Side-chain swaps in an antibody Fv directed at an XRE-family helix-turn-helix domain

The target was the XRE-family helix-turn-helix domain of a DNA-binding transcriptional regulator from Cyclobacteriaceae.

Target sequence: MNSKEQFGNKLTELRKGRNLTQVQLAERSGLDRPYISGIEQGKRNVSLEVIAKLAQALEIEIKTFFEE

Starting Fv, numbered sequentially along each chain: VH: EVQLVESGPALVKPTQTLTLTCSFSGFSLSDDITTFSWIRQPPGKALEWLALIMGSSTFKYITYSSSLKTRLTISKDTSKSQVVLTMTNMDPVDTATYYCARIEAEPDGSSDAIKLWGRGTLVTVSS VL: QPVLTQPPSASGTPGQRVTISCSGSSSNIGSYDVSWYQQVPGTAPKLLIYGNDERPSGVPDRFSGSKSATSASLAISGLQSEDEADYYCAAVQIGPKILFVFGGGTKLTVL

Backbone model:
């Protein structure tokens, strides 16, 4: 199951590229910080709703999570 | 028991606007974060996904079939427990059974699927 | 042409194993989980497989799903006459926004 780790690593990269802490991303996405930490550690799969919330909070297109 | 019931006209004339309502029951107003979709199926043909709406009063995400997006509008009214689909400029090729559906994910998240289908409502487009 | 490609038909005799393929791309089956739906003629579809290979309660274990790279497969072992139905795969199409997509469907005939 490398897909959870791949998404989590990409989320960390994109968040840090926007100079956001996990707390700030939680505030912008309406998710809680421990949940975001679990995603970034590769411990959680993400639903379509969570993917949409994160993309909107980061101001990116959905496909950006799945690009190199 | 959670139920989805589609309602709307059985017959529509070409060029008219179709409005379909999906009424849901068996859950409270606090369930407004539920994800809903519309799917259609022309007689004897394949399922075609039309639209999806997800989110709550503080977050809303809407997507449409690429080929039909200029003709479709989806909305959710949690106070009425309804999801509404509007499709403009109806044509005989739009004759189909229209299904309301609820999309759910398992607790681990990545398993989004249509777990509950309405019974469907046939819409015939004819003069 | 549907984004997900299924054979238009399949057939088998009672007791056989039948497989139905669903071919996609890295931007759909390769990126997100696949689900399968059974539709008996004249009825609404019902969920048969979610999460590539998980069965909801009430679906017999002779139905199984799998996924490899950009393709998915539904297998029906111990084929029975009531399995005669249309079968659809579905996936998420990743792009600027989230889209849901169905395969073209496979009509399974039990001979």
């Amino acid at each position: 199951m490398n897909s959870k780790e791949q998404f989590g690593n990409k989320l960390t990269e994109l968040r840090k590229g926007r100079n956001l802490t996990q707390v700030q991303l939680a505030e912008r996405s309406g998710l809680d910080r421990p949940y975001i930490s679990g995603i970034e550690q590769g411990k959680r799969n993400v639903s379509l709703e969570v993917i949409a919330k994160l993309a909107q909070a980061l101001e990116i297109e959905i496909k950006t999570f799945f690009e190199e | 028991e959670v139920q989805l019931v589609e309602s709307g006209p059985a017959l529509v004339k070409p060029t008219q606007t179709l409005t379909l309502t999906c009424s849901f029951s068996g859950f409270s107003l606090s369930d407004d974060i539920t994800t809903f979709s519309w799917i259609r199926q022309p007689p004897g043909k394949a399922l075609e996904w039309l639209a999806l709406i997800m989110g709550s009063s503080t977050f809303k995400y809407i997507t449409y079939s690429s080929s039909l997006k200029t003709r479709l509008t989806i909305s959710k009214d949690t106070s009425k427990s309804q999801v509404v689909l509007t499709m403009t400029n109806m044509d005989p090729v739009d004759t189909a059974t229209y299904y309301c559906a609820r999309i759910e994910a398992e607790p681990d998240g990545s398993s989004d699927a249509i777990k509950l289908w309405g019974r469907g409502t046939l819409v015939t487009v004819s003069s | 042409q549907p984004v997900l490609t299924q054979p238009p038909s399949a057939s088998g005799t009672p007791g056989q194993r039948v497989t139905i393929s669903c071919s996609g791309s890295s931007s759909n089956i390769g990126s997100y989980d696949v689900s399968w739906y059974q539709q008996v003629p004249g009825t609404a579809p019902k969920l048969l497989i979610y999460g590539n290979d998980e069965r909801p309660s009430g679906v017999p274990d002779r139905f199984s799903g799998s996924k490899s790279a950009t393709s998915a497969s539904l297998a029906i072992s111990g084929l029975q006459s009531e399995d005669e139905a249309d079968y659809y795969c579905a996936a998420v199409q990743i792009g600027p926004k989230i889209l849901f997509v169905f395969g073209g469907g496979t009509k399974l005939t039990v001979l």

All structures and outcomes came from comparing predicted complexes, and none was measured.

The first trial made the swap heavy G109S in CDR-H3, where the glycine had shared a backbone hydrogen bond with target Ser47. The variant came out ahead in the prediction and became the template, the design on which further swaps were made. Heavy Ser109 only grazed target Ser47, but the Fv shifted, bringing heavy Ile33, Thr35 and Met54 against target Lys53, Leu48 and Ile51, respectively. Although some CDR-H2 contacts were lost, the gain probably arose from this repositioning.

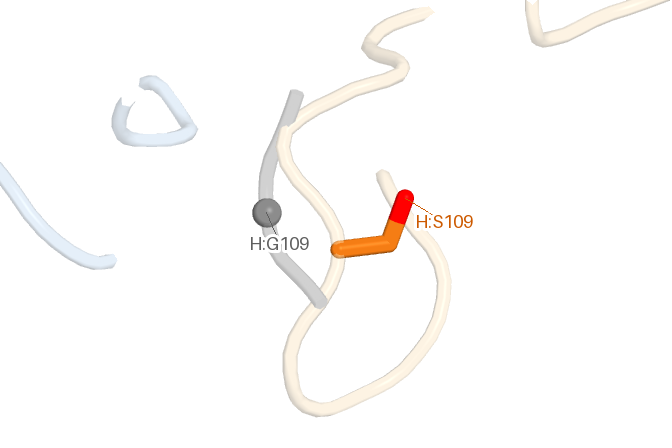
Heavy G109S, with the old binder laid onto the new pose, the old residue gray, the new one orange and no target residue (otherwise blue) near enough to draw. Here and below, any dashes link polar atoms that lie close in one sampled model; only those that persist from model to model count as bonds in the text.

Trial 2 combined heavy M54L/S110D. Met54 had rested against target Leu48, Ile51 and Ile62, and heavy Ser110 against target Asn45 and Val46. The prediction put this pair ahead, and both swaps entered the template. Heavy Leu54 lay against target Leu48, Glu49 and Ala52, while heavy Asp110 formed a hydrogen bond with target Tyr35 and a salt bridge with Arg44. Either the leucine's fit or the new charge pair could have helped.

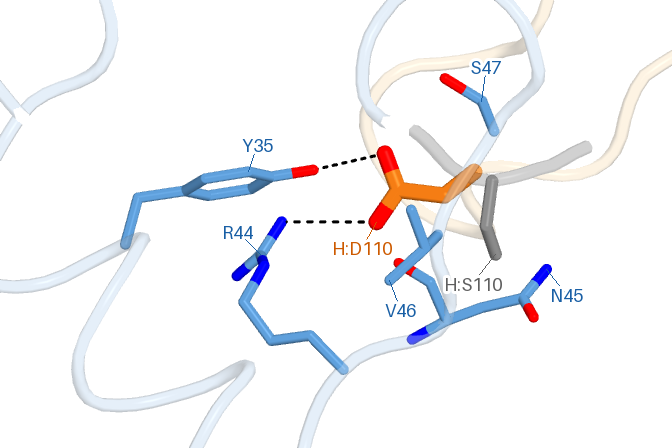
Heavy S110D with target Tyr35, Arg44, Asn45, Val46 and Ser47.

In trial 3, heavy D112G replaced an aspartate that touched target Ser47 and Leu48 and hydrogen-bonded to the Leu48 backbone. It came out far behind the template. The glycine scarcely reached target Leu48, and the Fv moved. A carboxylate suits the exposed backbone amides at the start of a helix, so the aspartate probably served as an anchor there.

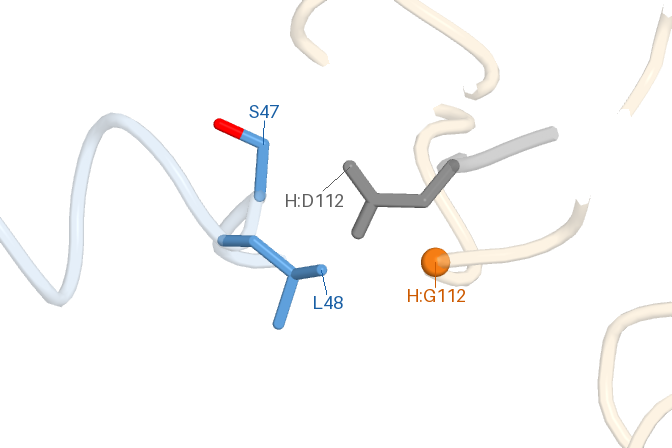
Heavy D112G with target Ser47 and Leu48.

Trial 4 introduced heavy I33P/L54D. The isoleucine had contacted target Glu49, Ala52 and Lys53, and the leucine target Leu48, Glu49 and Ala52. This variant fell far behind in the prediction. It could not be placed reliably on the target, leaving no contacts to interpret. Proline may have distorted CDR-H1, or aspartate may have been ill suited to a largely nonpolar patch beside a glutamate.

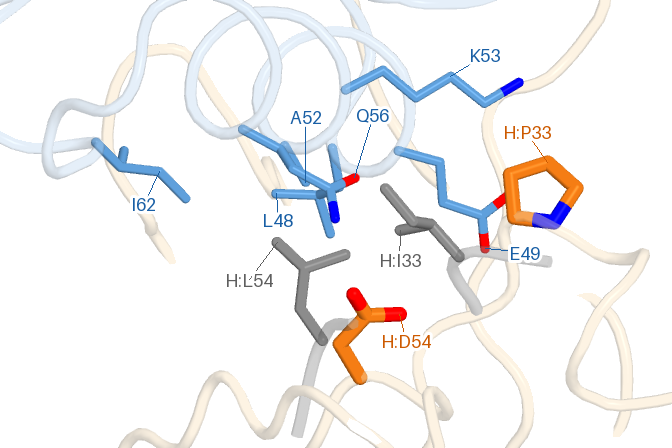
Heavy I33P/L54D laid onto the template's pose, with target Leu48, Glu49, Ala52 and Lys53 among the residues drawn.

Heavy I33Q/L52W, in trial 5, changed the same isoleucine along with a leucine that only brushed target Leu48. The prediction left it far behind, again with no dependable placement. Lost hydrophobic packing at heavy position 33 and crowding by tryptophan were both plausible causes.

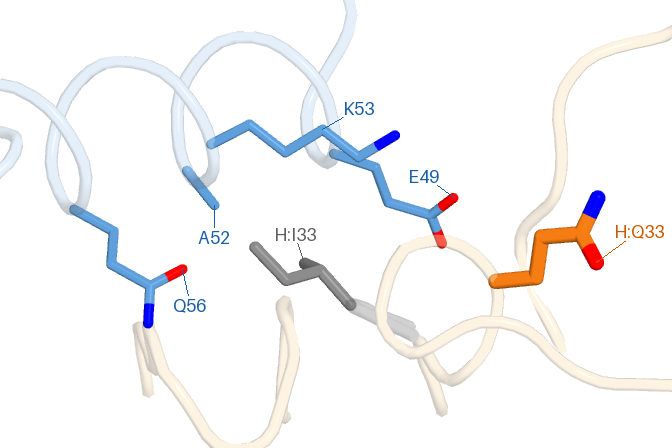
Heavy I33Q laid onto the template's pose, with target Glu49, Ala52, Lys53 and Gln56.

Trial 6 paired heavy D32E with light P96E. Heavy Asp32 had no consistent partner, whereas light Pro96 lay against target Phe66. The variant came out ahead, and both swaps were carried into the template. Neither glutamate made a lasting target contact, and light Ile94 parted from target Leu48, so the contacts did not explain the gain.

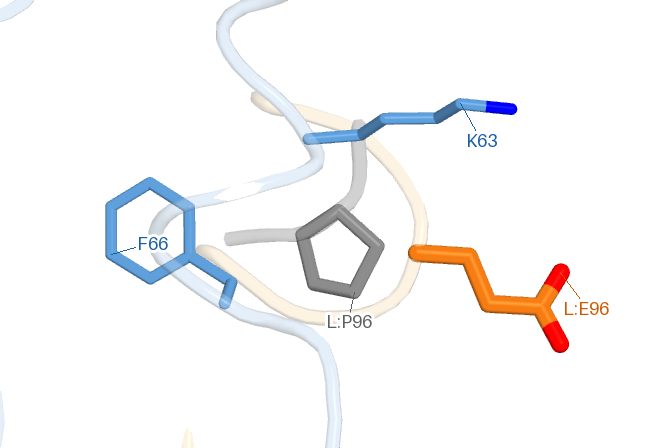
Light P96E with target Lys63 and Phe66.

In trial 7, heavy D110G removed the side chain that engaged target Tyr35, Arg44 and Asn45. The result was about level with the template, which was retained. Glycine bonded to target Asn45 through its backbone, and a salt bridge from heavy Arg102 to target Glu49 disappeared. The aspartate's charge pair therefore seemed dispensable, perhaps because the backbone bond compensated.

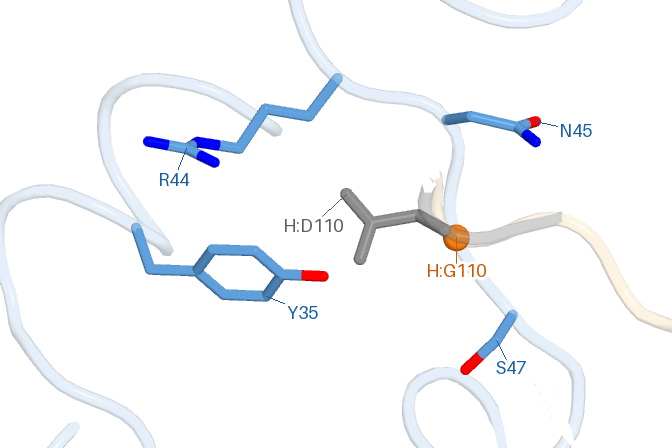
Heavy D110G with target Tyr35, Arg44, Asn45 and Ser47.

Trial 8, heavy T34Y/R102H, altered two neighbors of target Glu49: the threonine had grazed it and the arginine had formed the salt bridge. The design came out far behind. Neither new residue held a target contact, and heavy Thr35 lost its hydrogen bonds to target Glu49. Since the salt bridge had vanished without evident cost in trial 7, disturbance around heavy Thr35 was the likelier cause, though either swap could have produced it.

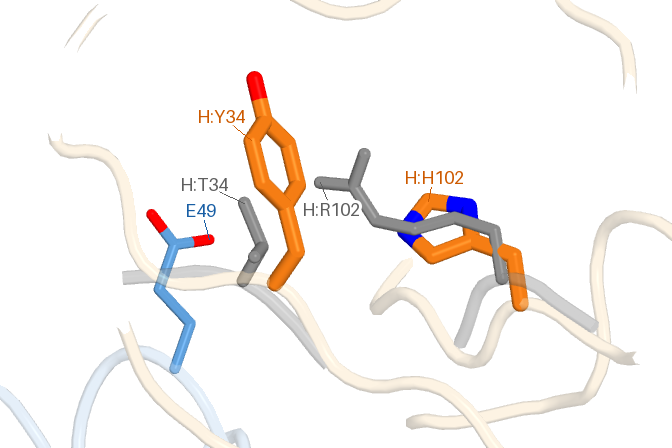
Heavy T34Y/R102H with target Glu49.

Heavy L54F/S109Y followed in trial 9. The leucine had sat against target Leu48, Glu49 and Ala52, and the serine had made a backbone hydrogen bond to target Asn45. In the prediction the pair finished far behind. Heavy Phe54 reached target Ile51 and Ile62, but heavy Tyr109 found no stable partner, and the bonds from heavy Thr35 and Thr58 to target Glu49 and Gln56 were lost. One or both rings may have pushed these polar groups out of register.

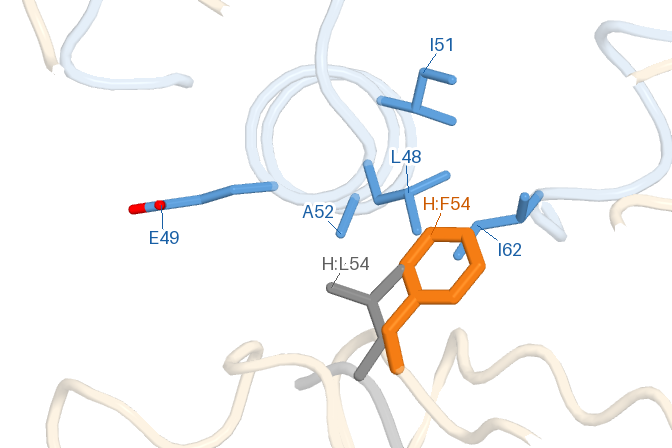
Heavy L54F with target Leu48, Glu49, Ile51, Ala52 and Ile62.

Trial 10 joined heavy T35D to light G95L. The threonine had hydrogen-bonded to target Glu49, and the glycine had lightly touched target Phe66. This combination came out far behind the template. Light Leu95 made a backbone hydrogen bond with target Lys63, but heavy Asp35 sat near target Glu49, the Fv shifted and heavy Ile33 lost its packing. Repulsion between the carboxylates was a likely reason, although the light-chain swap may have contributed.

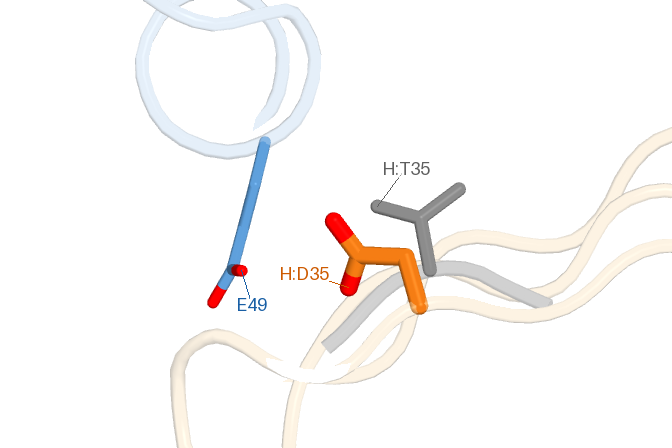
Heavy T35D with target Glu49, the old binder laid onto the new pose.

In trial 11, heavy L54I exchanged the leucine beside target Leu48, Glu49 and Ala52 for its isomer. The prediction placed the two roughly level, and the template kept leucine. Isoleucine packed only against target Leu48, and the heavy Arg102 salt bridge was again absent. An aliphatic contact with target Leu48 thus appeared sufficient at this position.

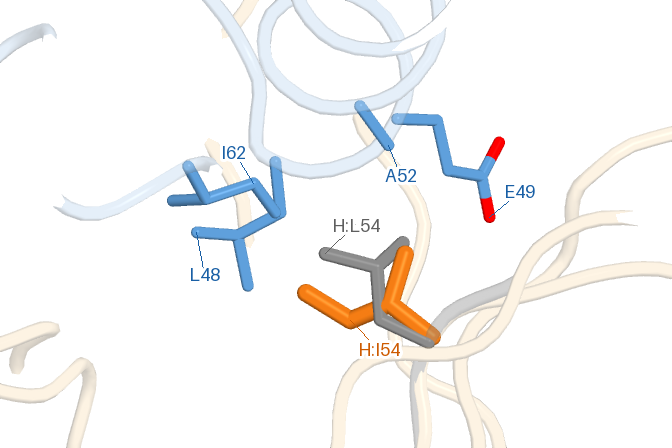
Heavy L54I with target Leu48, Glu49, Ala52 and Ile62.

Trial 12 made the swaps heavy F59S/S111N. The phenylalanine had covered target Ala52, Ala55, Gln56 and Ile62, and the serine had hydrogen-bonded to target Asn45. The variant came out behind. Heavy Ser59 merely skimmed the surface, heavy Asn111 had no regular partner, and the heavy Thr35 bonds were lost. A small polar residue probably could not replace the ring's packing, but its effect was not separated from that of the CDR-H3 swap.

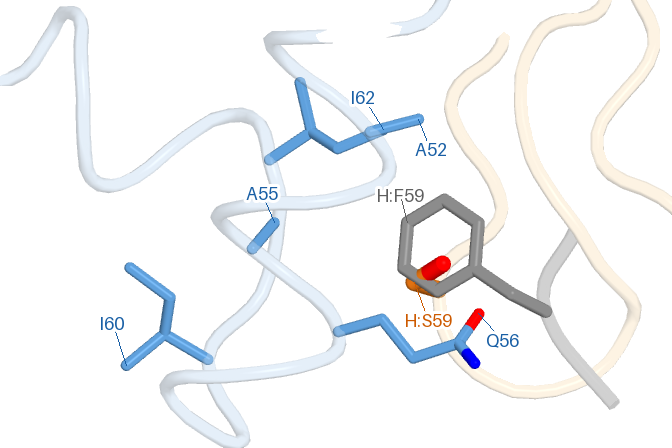
Heavy F59S with target Ala52, Ala55, Gln56, Ile60 and Ile62.

Trial 13 combined heavy L52P with light I98V. Both original residues faced target Leu48, the leucine marginally and the isoleucine in direct contact. The design ended far behind in the prediction, and its position on the target was uncertain. Proline may have disrupted the strand leading into CDR-H2, or the shorter valine may have left a gap.

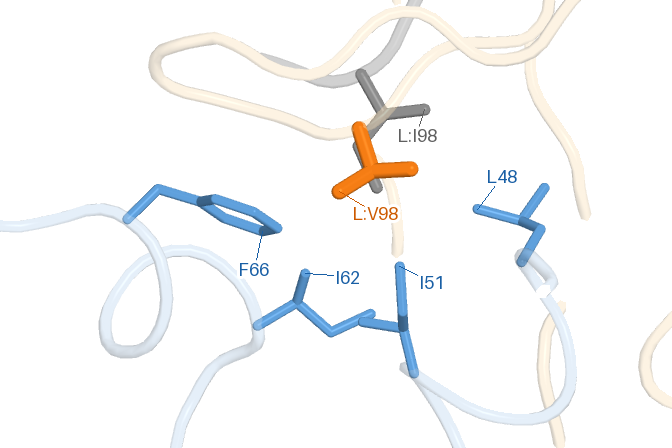
Light I98V laid onto the template's pose, with target Leu48, Ile51, Ile62 and Phe66.

In trial 14, heavy S56P/T58N replaced a serine with no persistent contact and a threonine hydrogen-bonded to target Gln56. It came out far behind. Heavy Pro56 touched target Gln56, but heavy Asn58 did not keep the bond, and heavy Thr35 lost its bonds to target Glu49. A reshaped CDR-H2 turn might have unsettled the neighboring CDR-H1 contacts.

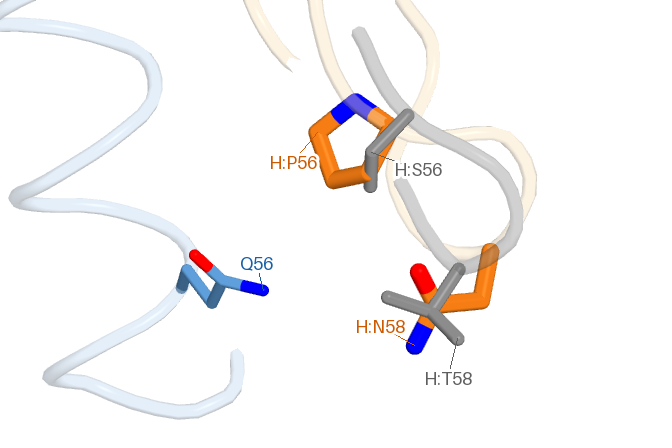
Heavy S56P/T58N with target Gln56, the old binder laid onto the new pose.

Light D33Y, in trial 15, replaced a CDR-L1 aspartate that hydrogen-bonded to target Asn45. The prediction put it behind the template. Tyrosine rested against that asparagine, which gained a backbone bond from heavy Asp110 but lost its bonds with heavy Ser109 and Ser111. The ring apparently disturbed a network better served by small polar residues.

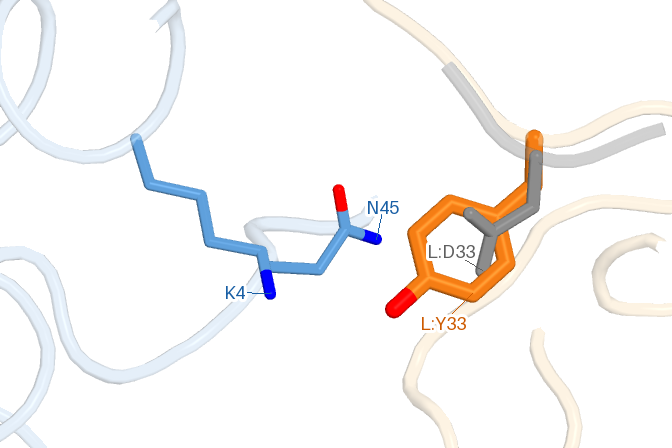
Light D33Y with target Lys4 and Asn45.

The best design overall was the template established in trial 6, carrying heavy D32E/M54L/G109S/S110D and light P96E. It came out far ahead of the starting Fv, with a confidently predicted interface.

Final sequences: VH: EVQLVESGPALVKPTQTLTLTCSFSGFSLSDEITTFSWIRQPPGKALEWLALILGSSTFKYITYSSSLKTRLTISKDTSKSQVVLTMTNMDPVDTATYYCARIEAEPDSDSDAIKLWGRGTLVTVSS VL: QPVLTQPPSASGTPGQRVTISCSGSSSNIGSYDVSWYQQVPGTAPKLLIYGNDERPSGVPDRFSGSKSATSASLAISGLQSEDEADYYCAAVQIGEKILFVFGGGTKLTVL

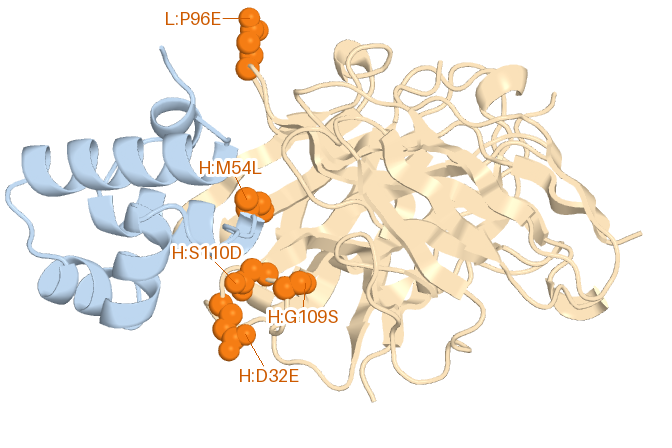
The final complex, with the target pale blue, the binder pale orange and the side chains that differ from the start shown as orange spheres.

Taken together, the predictions favored a hydrophobic center bordered by well-placed hydrogen bonds. Target Leu48 was best met by aliphatic side chains, with leucine or isoleucine at heavy position 54 alongside light Val92 and Ile98. Heavy Ile33 and the aromatic Phe59 covered the helix around target Ala52, and light Ile94 met target Phe66. Among polar contacts, single swaps supported heavy Asp112 at the backbone of target Leu48, and light Asp33 and heavy Ser109 beside target Asn45. The hydrogen bonds from heavy Thr35 to target Glu49 and from heavy Thr58 to target Gln56 also appeared worth keeping, whereas the salt bridges to target Arg44 and Glu49 seemed optional.

The predictions disfavored removing the heavy Asp112 side chain or placing tyrosine at light position 33. Less certainly, because these swaps came in pairs, they argued against acidic residues near target Glu49, larger aromatic residues at heavy positions 34, 52, 54 and 109, a small polar residue at heavy position 59, and prolines in or beside CDR-H1 and CDR-H2.